# Shaping a nanobody against a DUF6876 protein

The target is a DUF6876 domain-containing protein from *Chryseobacterium nematophagum*. Its site combines a helical stretch of hydrophobic and charged residues, a neighboring strand and the N-terminal loop.

Target sequence: MKNMFITRNLDEFLKTHGCEFLKELIACMQERVEVSVEEFQVWRLKRKHKNKYILILDDGNYNKIKTLVVTIPNCSVNKLKLYFENDTLTFPNER

Starting nanobody (VHH): DVQLVESGGGLVQPGGSLRLSCAASESLASIKLIAWYRQGPGEQRELVAVISNGGSIYYADSVKGRFTISRDNAKNMVYLLMSNLRPEDTAVYYCNRGFKWPWGQGTQVTVSS

Backbone model:
């Protein structure tokens, strides 16, 4: 049974910046086959206004697969890009 | 082992409302996230709404503006208030605490004339 993993550096970053919800939501989205079939996933977070964010999944070739609007109180991040590959969520530079 | 039990489903006419309940067997305050999913006939299970213990919320586009997720830590309950229901909302609804957690029995919602 495959488990979702996260690098130590990314986990600490999400905790420090109040964005742990992002990891949890990405995990929930893997239930959808159109998400889980993508072996390489690029997740992009952008603050829209105050607590509102847009979270976009693409396949690394600029083909957008999902767009989610999320509310994350107390998140200090304006933009963030993450990779999901080999059941592991990472910063792009940790690949 | 935390148990989550869904209830509150039923038969309702289009445009109607229902409130689903997710009862936790342990303190809800210690659960990071509760998600509602649904599975309609011939469909895969889809994420409907998520609420965290920190107040973060997500709604699927198909229910945004019509469904409201909330939590009551004192009662160990998470609720999904469903308004302006449509036939396409017909599904078994499940609450779950996220990744790899066992699925409960669910509660059937049927929207039909």
């Amino acid at each position: 049974m495959k488990n979702m993993f996260i690098t130590r550096n990314l986990d600490e970053f999400l905790k420090t910046h109040g964005c742990e919800f992002l990891k949890e939501l990405i995990a929930c989205m893997q239930e959808r086959v159109e998400v889980s079939v993508e072996e390489f996933q690029v997740w992009r977070l952008k603050r829209k206004h105050k607590n509102k964010y847009i979270l976009i999944l693409d396949d690394g070739n600029y083909n957008k697969i999902k767009t989610l609007v999320v509310t994350i109180p107390n998140c200090s991040v304006n933009k963030l890009k993450l990779y999901f590959e080999n059941d592991t969520l990472t910063f792009p530079n940790e690949r | 082992d935390v148990q989550l039990v869904e209830s509150g489903g039923g038969l309702v006419q289009p445009g109607g409302s229902l409130r689903l309940s997710c009862a936790a067997s342990e303190s809800l305050a210690s659960i990071k996230l509760i998600a509602w999913y649904r599975q309609g006939p011939g469909e895969q299970r889809e994420l409907v709404a998520v609420i965290s213990n920190g107040g973060s919320i997500y709604y699927a586009d198909s229910v945004k503006g019509r469904f409201t997720i909330s939590r009551d830590n004192a009662k160990n309950m998470v609720y999904l208030l469903m308004s302006n229901l449509r036939p396409e909302d017909t599904a078994v609804y499940y609450c779950n605490r996220g990744f790899k957690w066992p699925w409960g029995q669910g509660t059937q919602v049927t929207v039909s004339s």

Residues are numbered sequentially along each chain, without an antibody numbering scheme. The nanobody's second complementarity-determining region, CDR2, meets target F21 and L25 and the strand around V70. CDR1 lies near target E24, CDR3 reaches the N-terminal loop, and framework residues cover target C28 and E31 to E34.

All structures here are computed models, and every binding outcome is a prediction drawn from them rather than a measurement. Each step makes one or more replacements in the parent, the best nanobody so far.

## The three loops across the site

Step 1 combines S56Y/K100A and is predicted to weaken binding greatly. In the parent, S56 of CDR2 rests against target F21, while K100 of CDR3 lies along target M1 and K2. One replacement adds an aromatic ring and the other removes a long, charged side chain. The variant cannot be placed reliably on the target, and this step alone cannot separate the two effects.

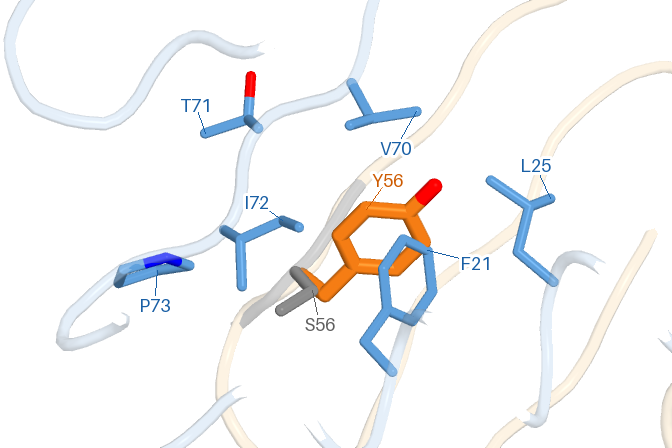
S56Y laid onto the parent's pose near target F21, V70 and I72, with the old side chain gray, the new one orange and target residues blue. The close-ups each come from a single predicted structure, whose polar contacts are dashed; the text follows the consensus of the predictions, so the two can differ.

In step 2, L33A/A35N lowers predicted affinity. Within CDR1, L33 touches target F21 and E24, whereas alanine reaches only E24. N35 presses against target C28, which A35 only grazes, and framework E46 loses contact with target R32. Reduced cover for F21 or a polar amide in a nonpolar spot could each account for the decline.

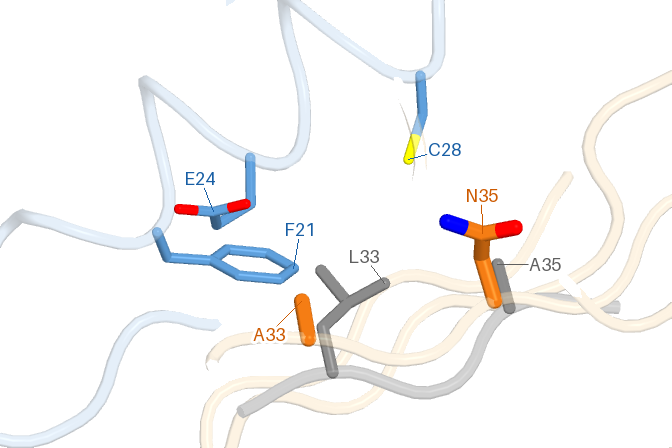
L33A/A35N beside target F21, E24 and C28.

Step 3, S56W, is predicted to be severely damaging. The serine's contact with target F21 gives way to a complex with no dependable arrangement. Aromatic rings often pair well, but the likely reading here is that this part of CDR2 has too little room for an indole.

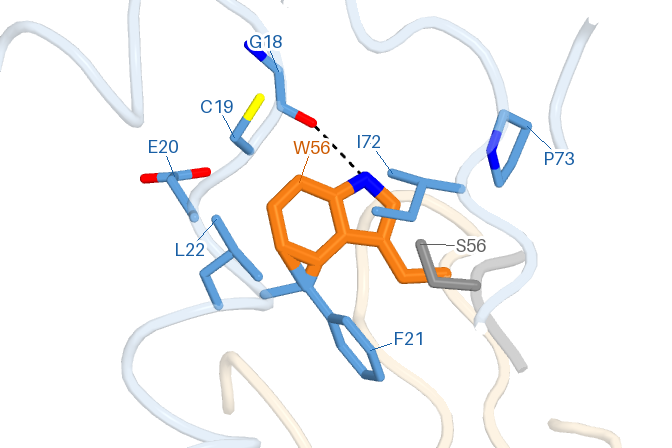
S56W among target E20, F21, I72 and P73.

K32L/V50L, in step 4, is predicted to be harmful. CDR1 position 32 only brushes target E24 with either side chain. In CDR2, L50 keeps the valine's contact with target F21 and adds C28, while binder E46 again loses target R32. Leucine may crowd the helix, or removing lysine may cost a longer-range attraction to E24.

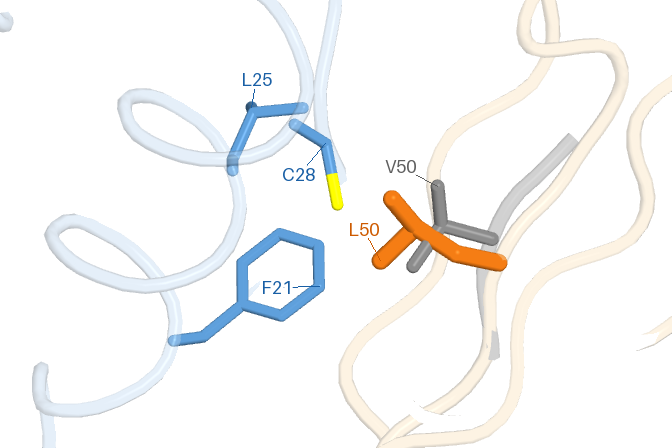
V50L facing target F21, L25 and C28.

## Aromatic contacts at the strand and N-terminal loop

With Y58H in step 5, predicted affinity is much lower. Y58 of CDR2 spans target L25 on the helix and L68 and V70 on the strand. The histidine variant finds no reliable binding mode, which suggests that its smaller, more polar ring covers this hydrophobic patch poorly.

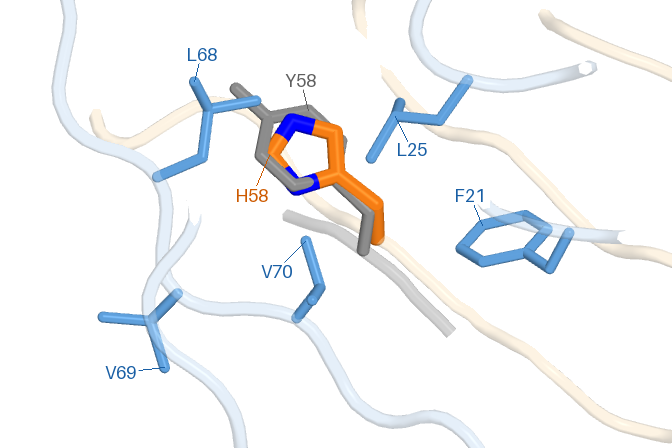
Y58H near target L25, L68 and V70.

Step 6 introduces F99S, which is predicted to weaken binding sharply. The CDR3 phenylalanine lies against target N3, M4 and A27, but serine makes only a glancing contact with M1. A small hydroxyl side chain probably lacks the nonpolar bulk to fill the space between the target's N-terminal loop and helix.

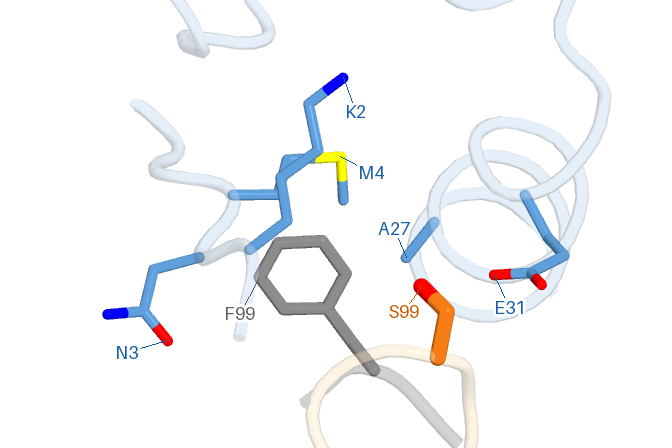
F99S beside target N3, M4 and A27.

In step 7, Y58V/F99L is predicted to be very harmful. Both positions stay hydrophobic but lose their rings, and the modeled complex is too uncertain to show whether their contacts around target V70 and A27 survive. Valine may be too short to span the patch beneath Y58, although the pair does not isolate that effect.

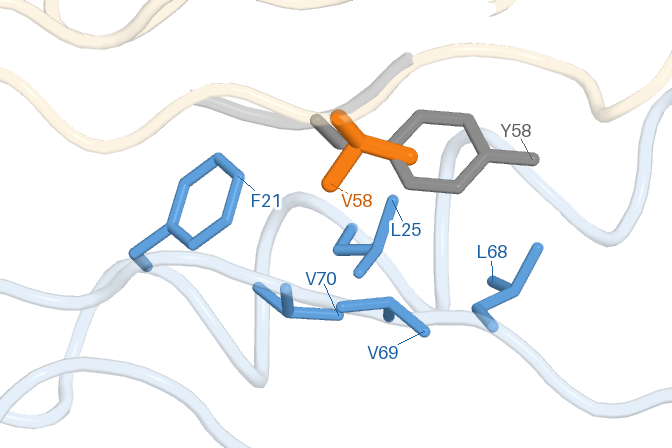
Y58V opposite target L25, L68 and V70.

## CDR2 and CDR1 around the target helix

Step 8 makes S56Y alone, and predicted affinity falls steeply. Where serine sits against target F21, tyrosine leaves the nanobody without a trustworthy placement. S56Y is therefore enough to produce a loss like that of step 1. Together with S56W, it suggests a size limit at this position.

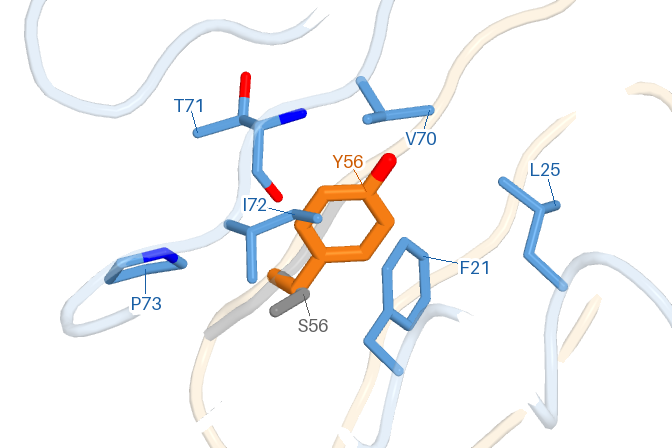
S56Y laid onto the parent's pose, with target F21, V70, T71 and I72.

G55N, in step 9, is predicted to strengthen binding, and the variant becomes the parent. Glycine and asparagine alike only skim target P73 from this CDR2 position, so the contacts do not explain the gain. One possibility is that asparagine, which can adopt some of the turn conformations typical of glycine, keeps the loop's shape while reducing its flexibility.

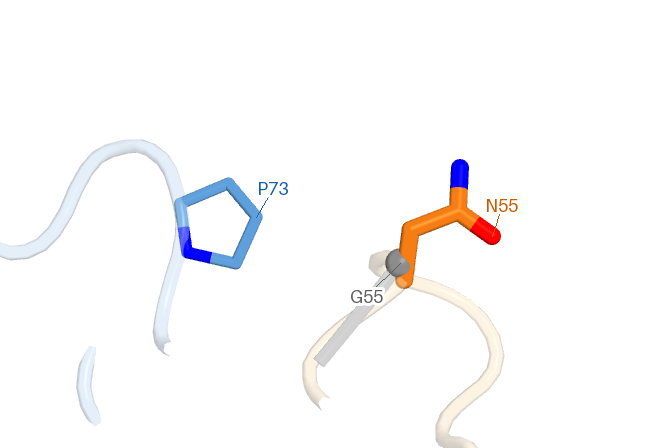
G55N next to target P73.

Step 10, L33V/S52D, is predicted to be advantageous, and both replacements join G55N in the parent. Binder V33 retains target E24 but gives up the leucine's contacts with F21 and C28. D52 in CDR2 touches target F21, as serine does. Elsewhere, binder L47 gains target M29 and binder Y58 gains F21. The nanobody seems to settle more snugly over the hydrophobic face of the helix, though neither replacement can be credited alone.

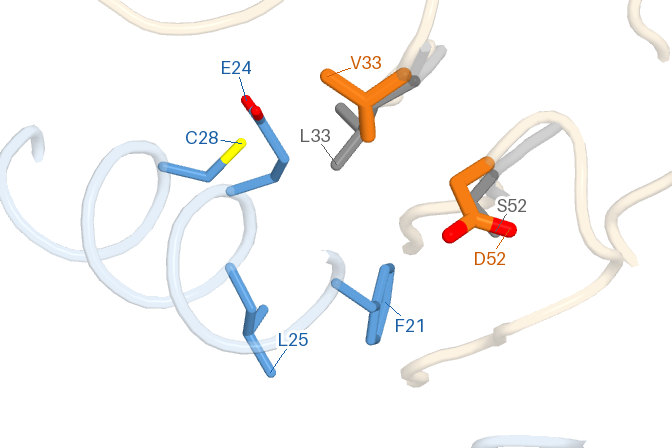
L33V/S52D with target F21, E24, L25 and C28.

In step 11, the CDR1 pair V33K/A35M is predicted to weaken binding greatly. K33 keeps the valine's contact with target E24 and adds a salt bridge to it, and both new side chains lean on target C28. However, framework L47 loses C28, and framework Q44 loses both its contact with target R32 and its hydrogen bond to the backbone of target V33. The longer side chains may prop the framework away from the helix, at a cost that a salt bridge cannot repay.

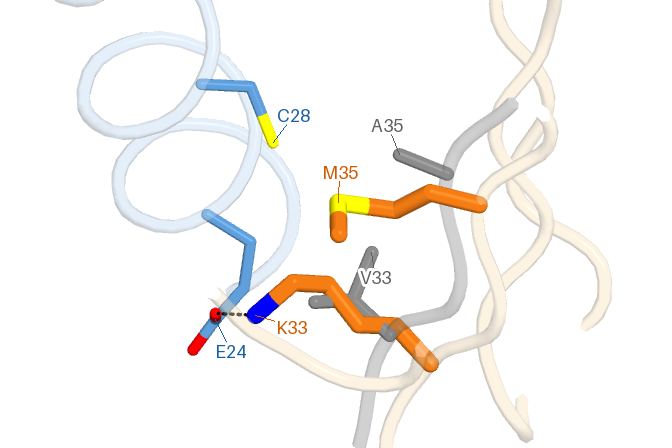
V33K/A35M facing target E24 and C28.

Predicted affinity is far lower with V50Y in step 12. The compact valine meets target F21, whereas the tyrosine variant has no well-defined position on the target. Crowding against the helix is a plausible cause, and would also fit the milder loss with the V50L pair in step 4.

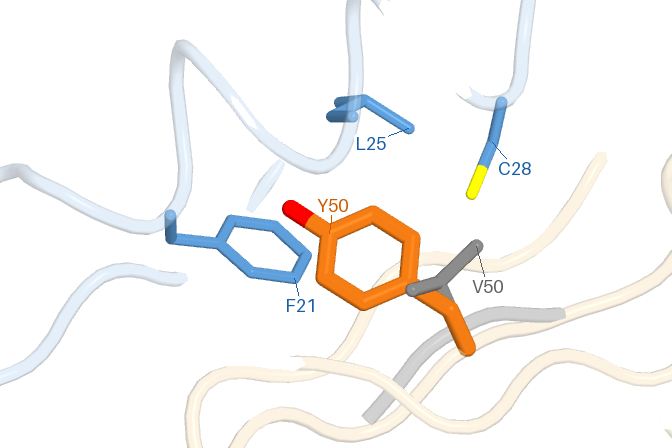
V50Y laid onto the parent's pose near target F21, L25 and C28.

Step 13, Y58R, is predicted to be highly damaging. In the current parent, Y58 contacts target F21 as well as L25, L68 and V70, and with arginine no convincing complex emerges. Arginine has ample reach, but a flexible, charged side chain is presumably a poor substitute for a broad ring on this nonpolar surface.

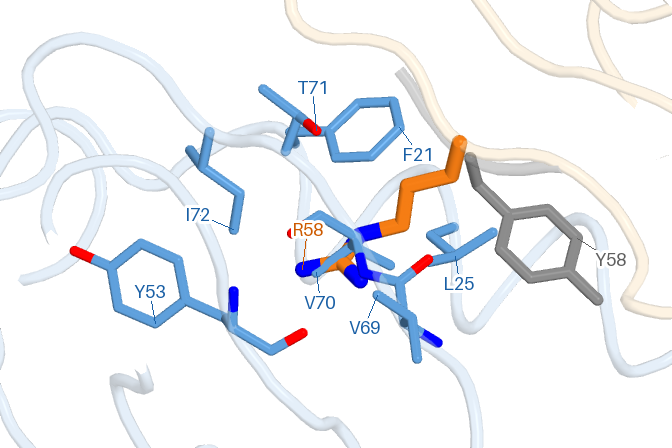
Y58R laid onto the parent's pose, with target F21, L25 and V70.

## The CDR3 and CDR2 flanks

K100V, in step 14, is predicted to be harmless but brings no gain, so the parent keeps lysine. Its contacts with target M1 and K2 disappear with valine, which finds no lasting partner, and neighboring binder F99 loses target K2 and M4. These contacts with the target's N-terminus appear to contribute little.

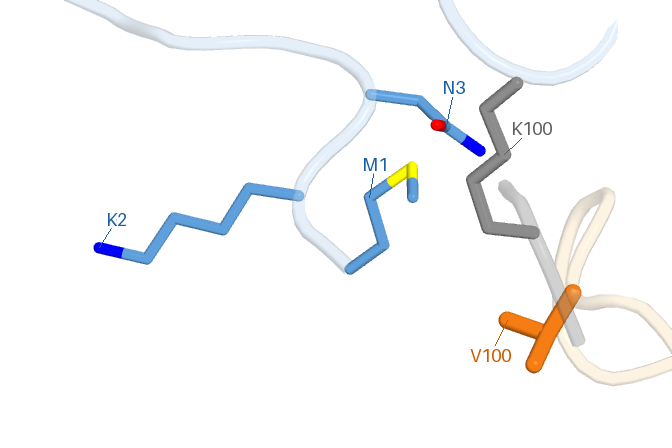
K100V beside target M1, K2 and N3.

In step 15, D52E is predicted to weaken binding substantially. Glutamate keeps the aspartate's contact with target F21 and adds a hydrogen bond to its backbone. Binder K32, V33 and F99 gain target E24, F21 and D87, respectively, while binder Q44 loses R32 and F99 loses K2. These exchanges do not readily explain so large a loss. Since the charge is unchanged, the extra methylene may force a less favorable fit.

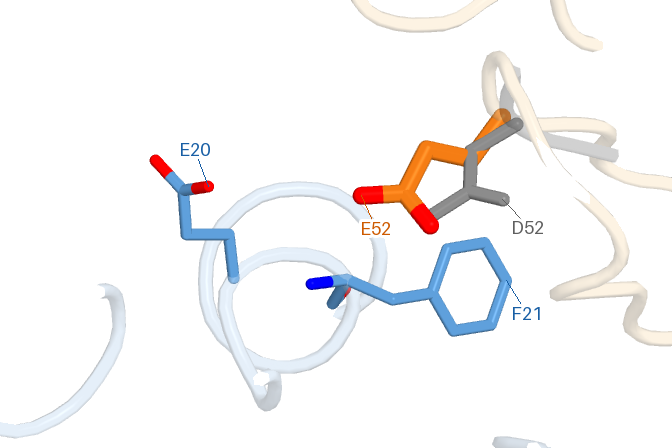
D52E near target E20 and F21.

Step 16 pairs V33P/S56N and is predicted to be harmful. P33 keeps target E24 and adds C28, while N56 keeps target F21 but loses the contact that the parent's serine makes with I72. Binder F99 gains target F84 and D87 and a backbone hydrogen bond to E31. Meanwhile, the backbone hydrogen bond between binder I57 and target T71 is lost, as are the links from binder Q44 to target R32 and the target V33 backbone. Losing these anchors at both ends of the site probably outweighs the gains, but either replacement could be responsible.

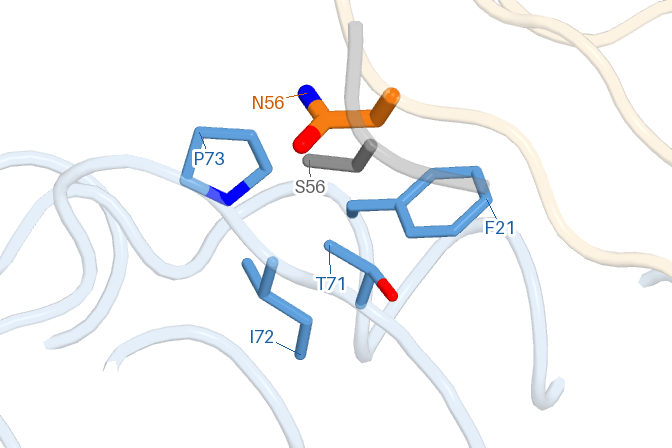
S56N among target F21, T71, I72 and P73.

F99L alone, in step 17, is predicted to be tolerated, with binding about level, and the parent is retained. Leucine holds target A27 but drops the phenylalanine's contacts with K2, N3 and M4. Set beside F99S, this suggests that hydrophobic contact at A27 matters more than the ring itself. It also points to Y58V as the main liability in step 7, although that step had an earlier parent.

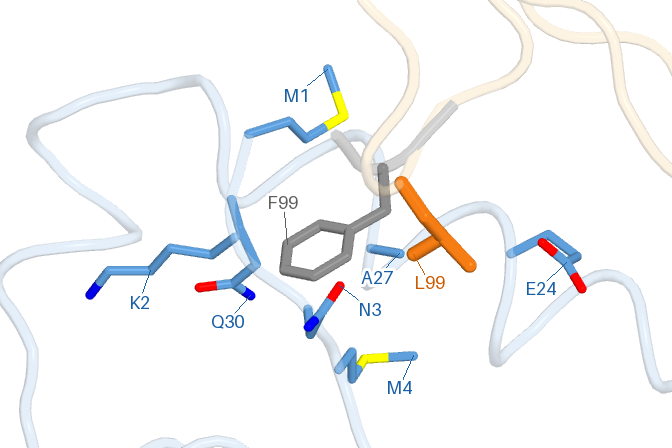
F99L with target K2, N3, M4 and A27.

## The interface as a whole

The best design is the parent established in step 10. It carries L33V/S52D/G55N, and its predicted affinity is much higher than that of the starting nanobody.

Final nanobody: DVQLVESGGGLVQPGGSLRLSCAASESLASIKVIAWYRQGPGEQRELVAVIDNGNSIYYADSVKGRFTISRDNAKNMVYLLMSNLRPEDTAVYYCNRGFKWPWGQGTQVTVSS

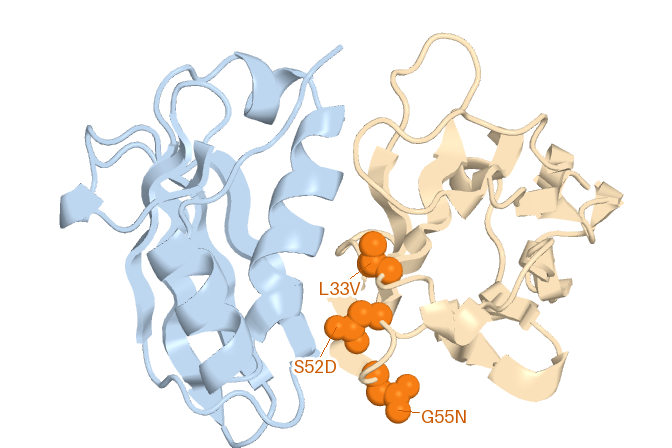
The final complex, with the target pale blue, the nanobody pale orange and the side chains changed by L33V/S52D/G55N as orange spheres.

In this confidently modeled interface, the predictions favor a close-fitting CDR2 around target F21. Binder Y58 covers target F21, L25, L68 and V70, with compact V50, short D52 and small S56 around F21, and the I57 backbone bonded to target T71. Asparagine is preferred to glycine at binder position 55, and valine at binder position 33 is favored in combination with D52.

The framework, which no step alters, supplies the other side of the interface: L47 meets target C28 and M29, Y37 and W103 flank target E31, R45 forms a salt bridge with that glutamate, and Q44 hydrogen-bonds to target V33 and E34. In CDR3, the predictions favor a sizable hydrophobic residue, phenylalanine or leucine, at position 99, and accept lysine or valine at 100.

They disfavor large rings at binder positions 50 and 56, glutamate at 52, histidine or arginine at 58, serine at 99, and long side chains at 33 and 35 together. Added contacts are predicted to be a poor trade when they come at the expense of the strand hydrogen bond or the framework's hold on the helix.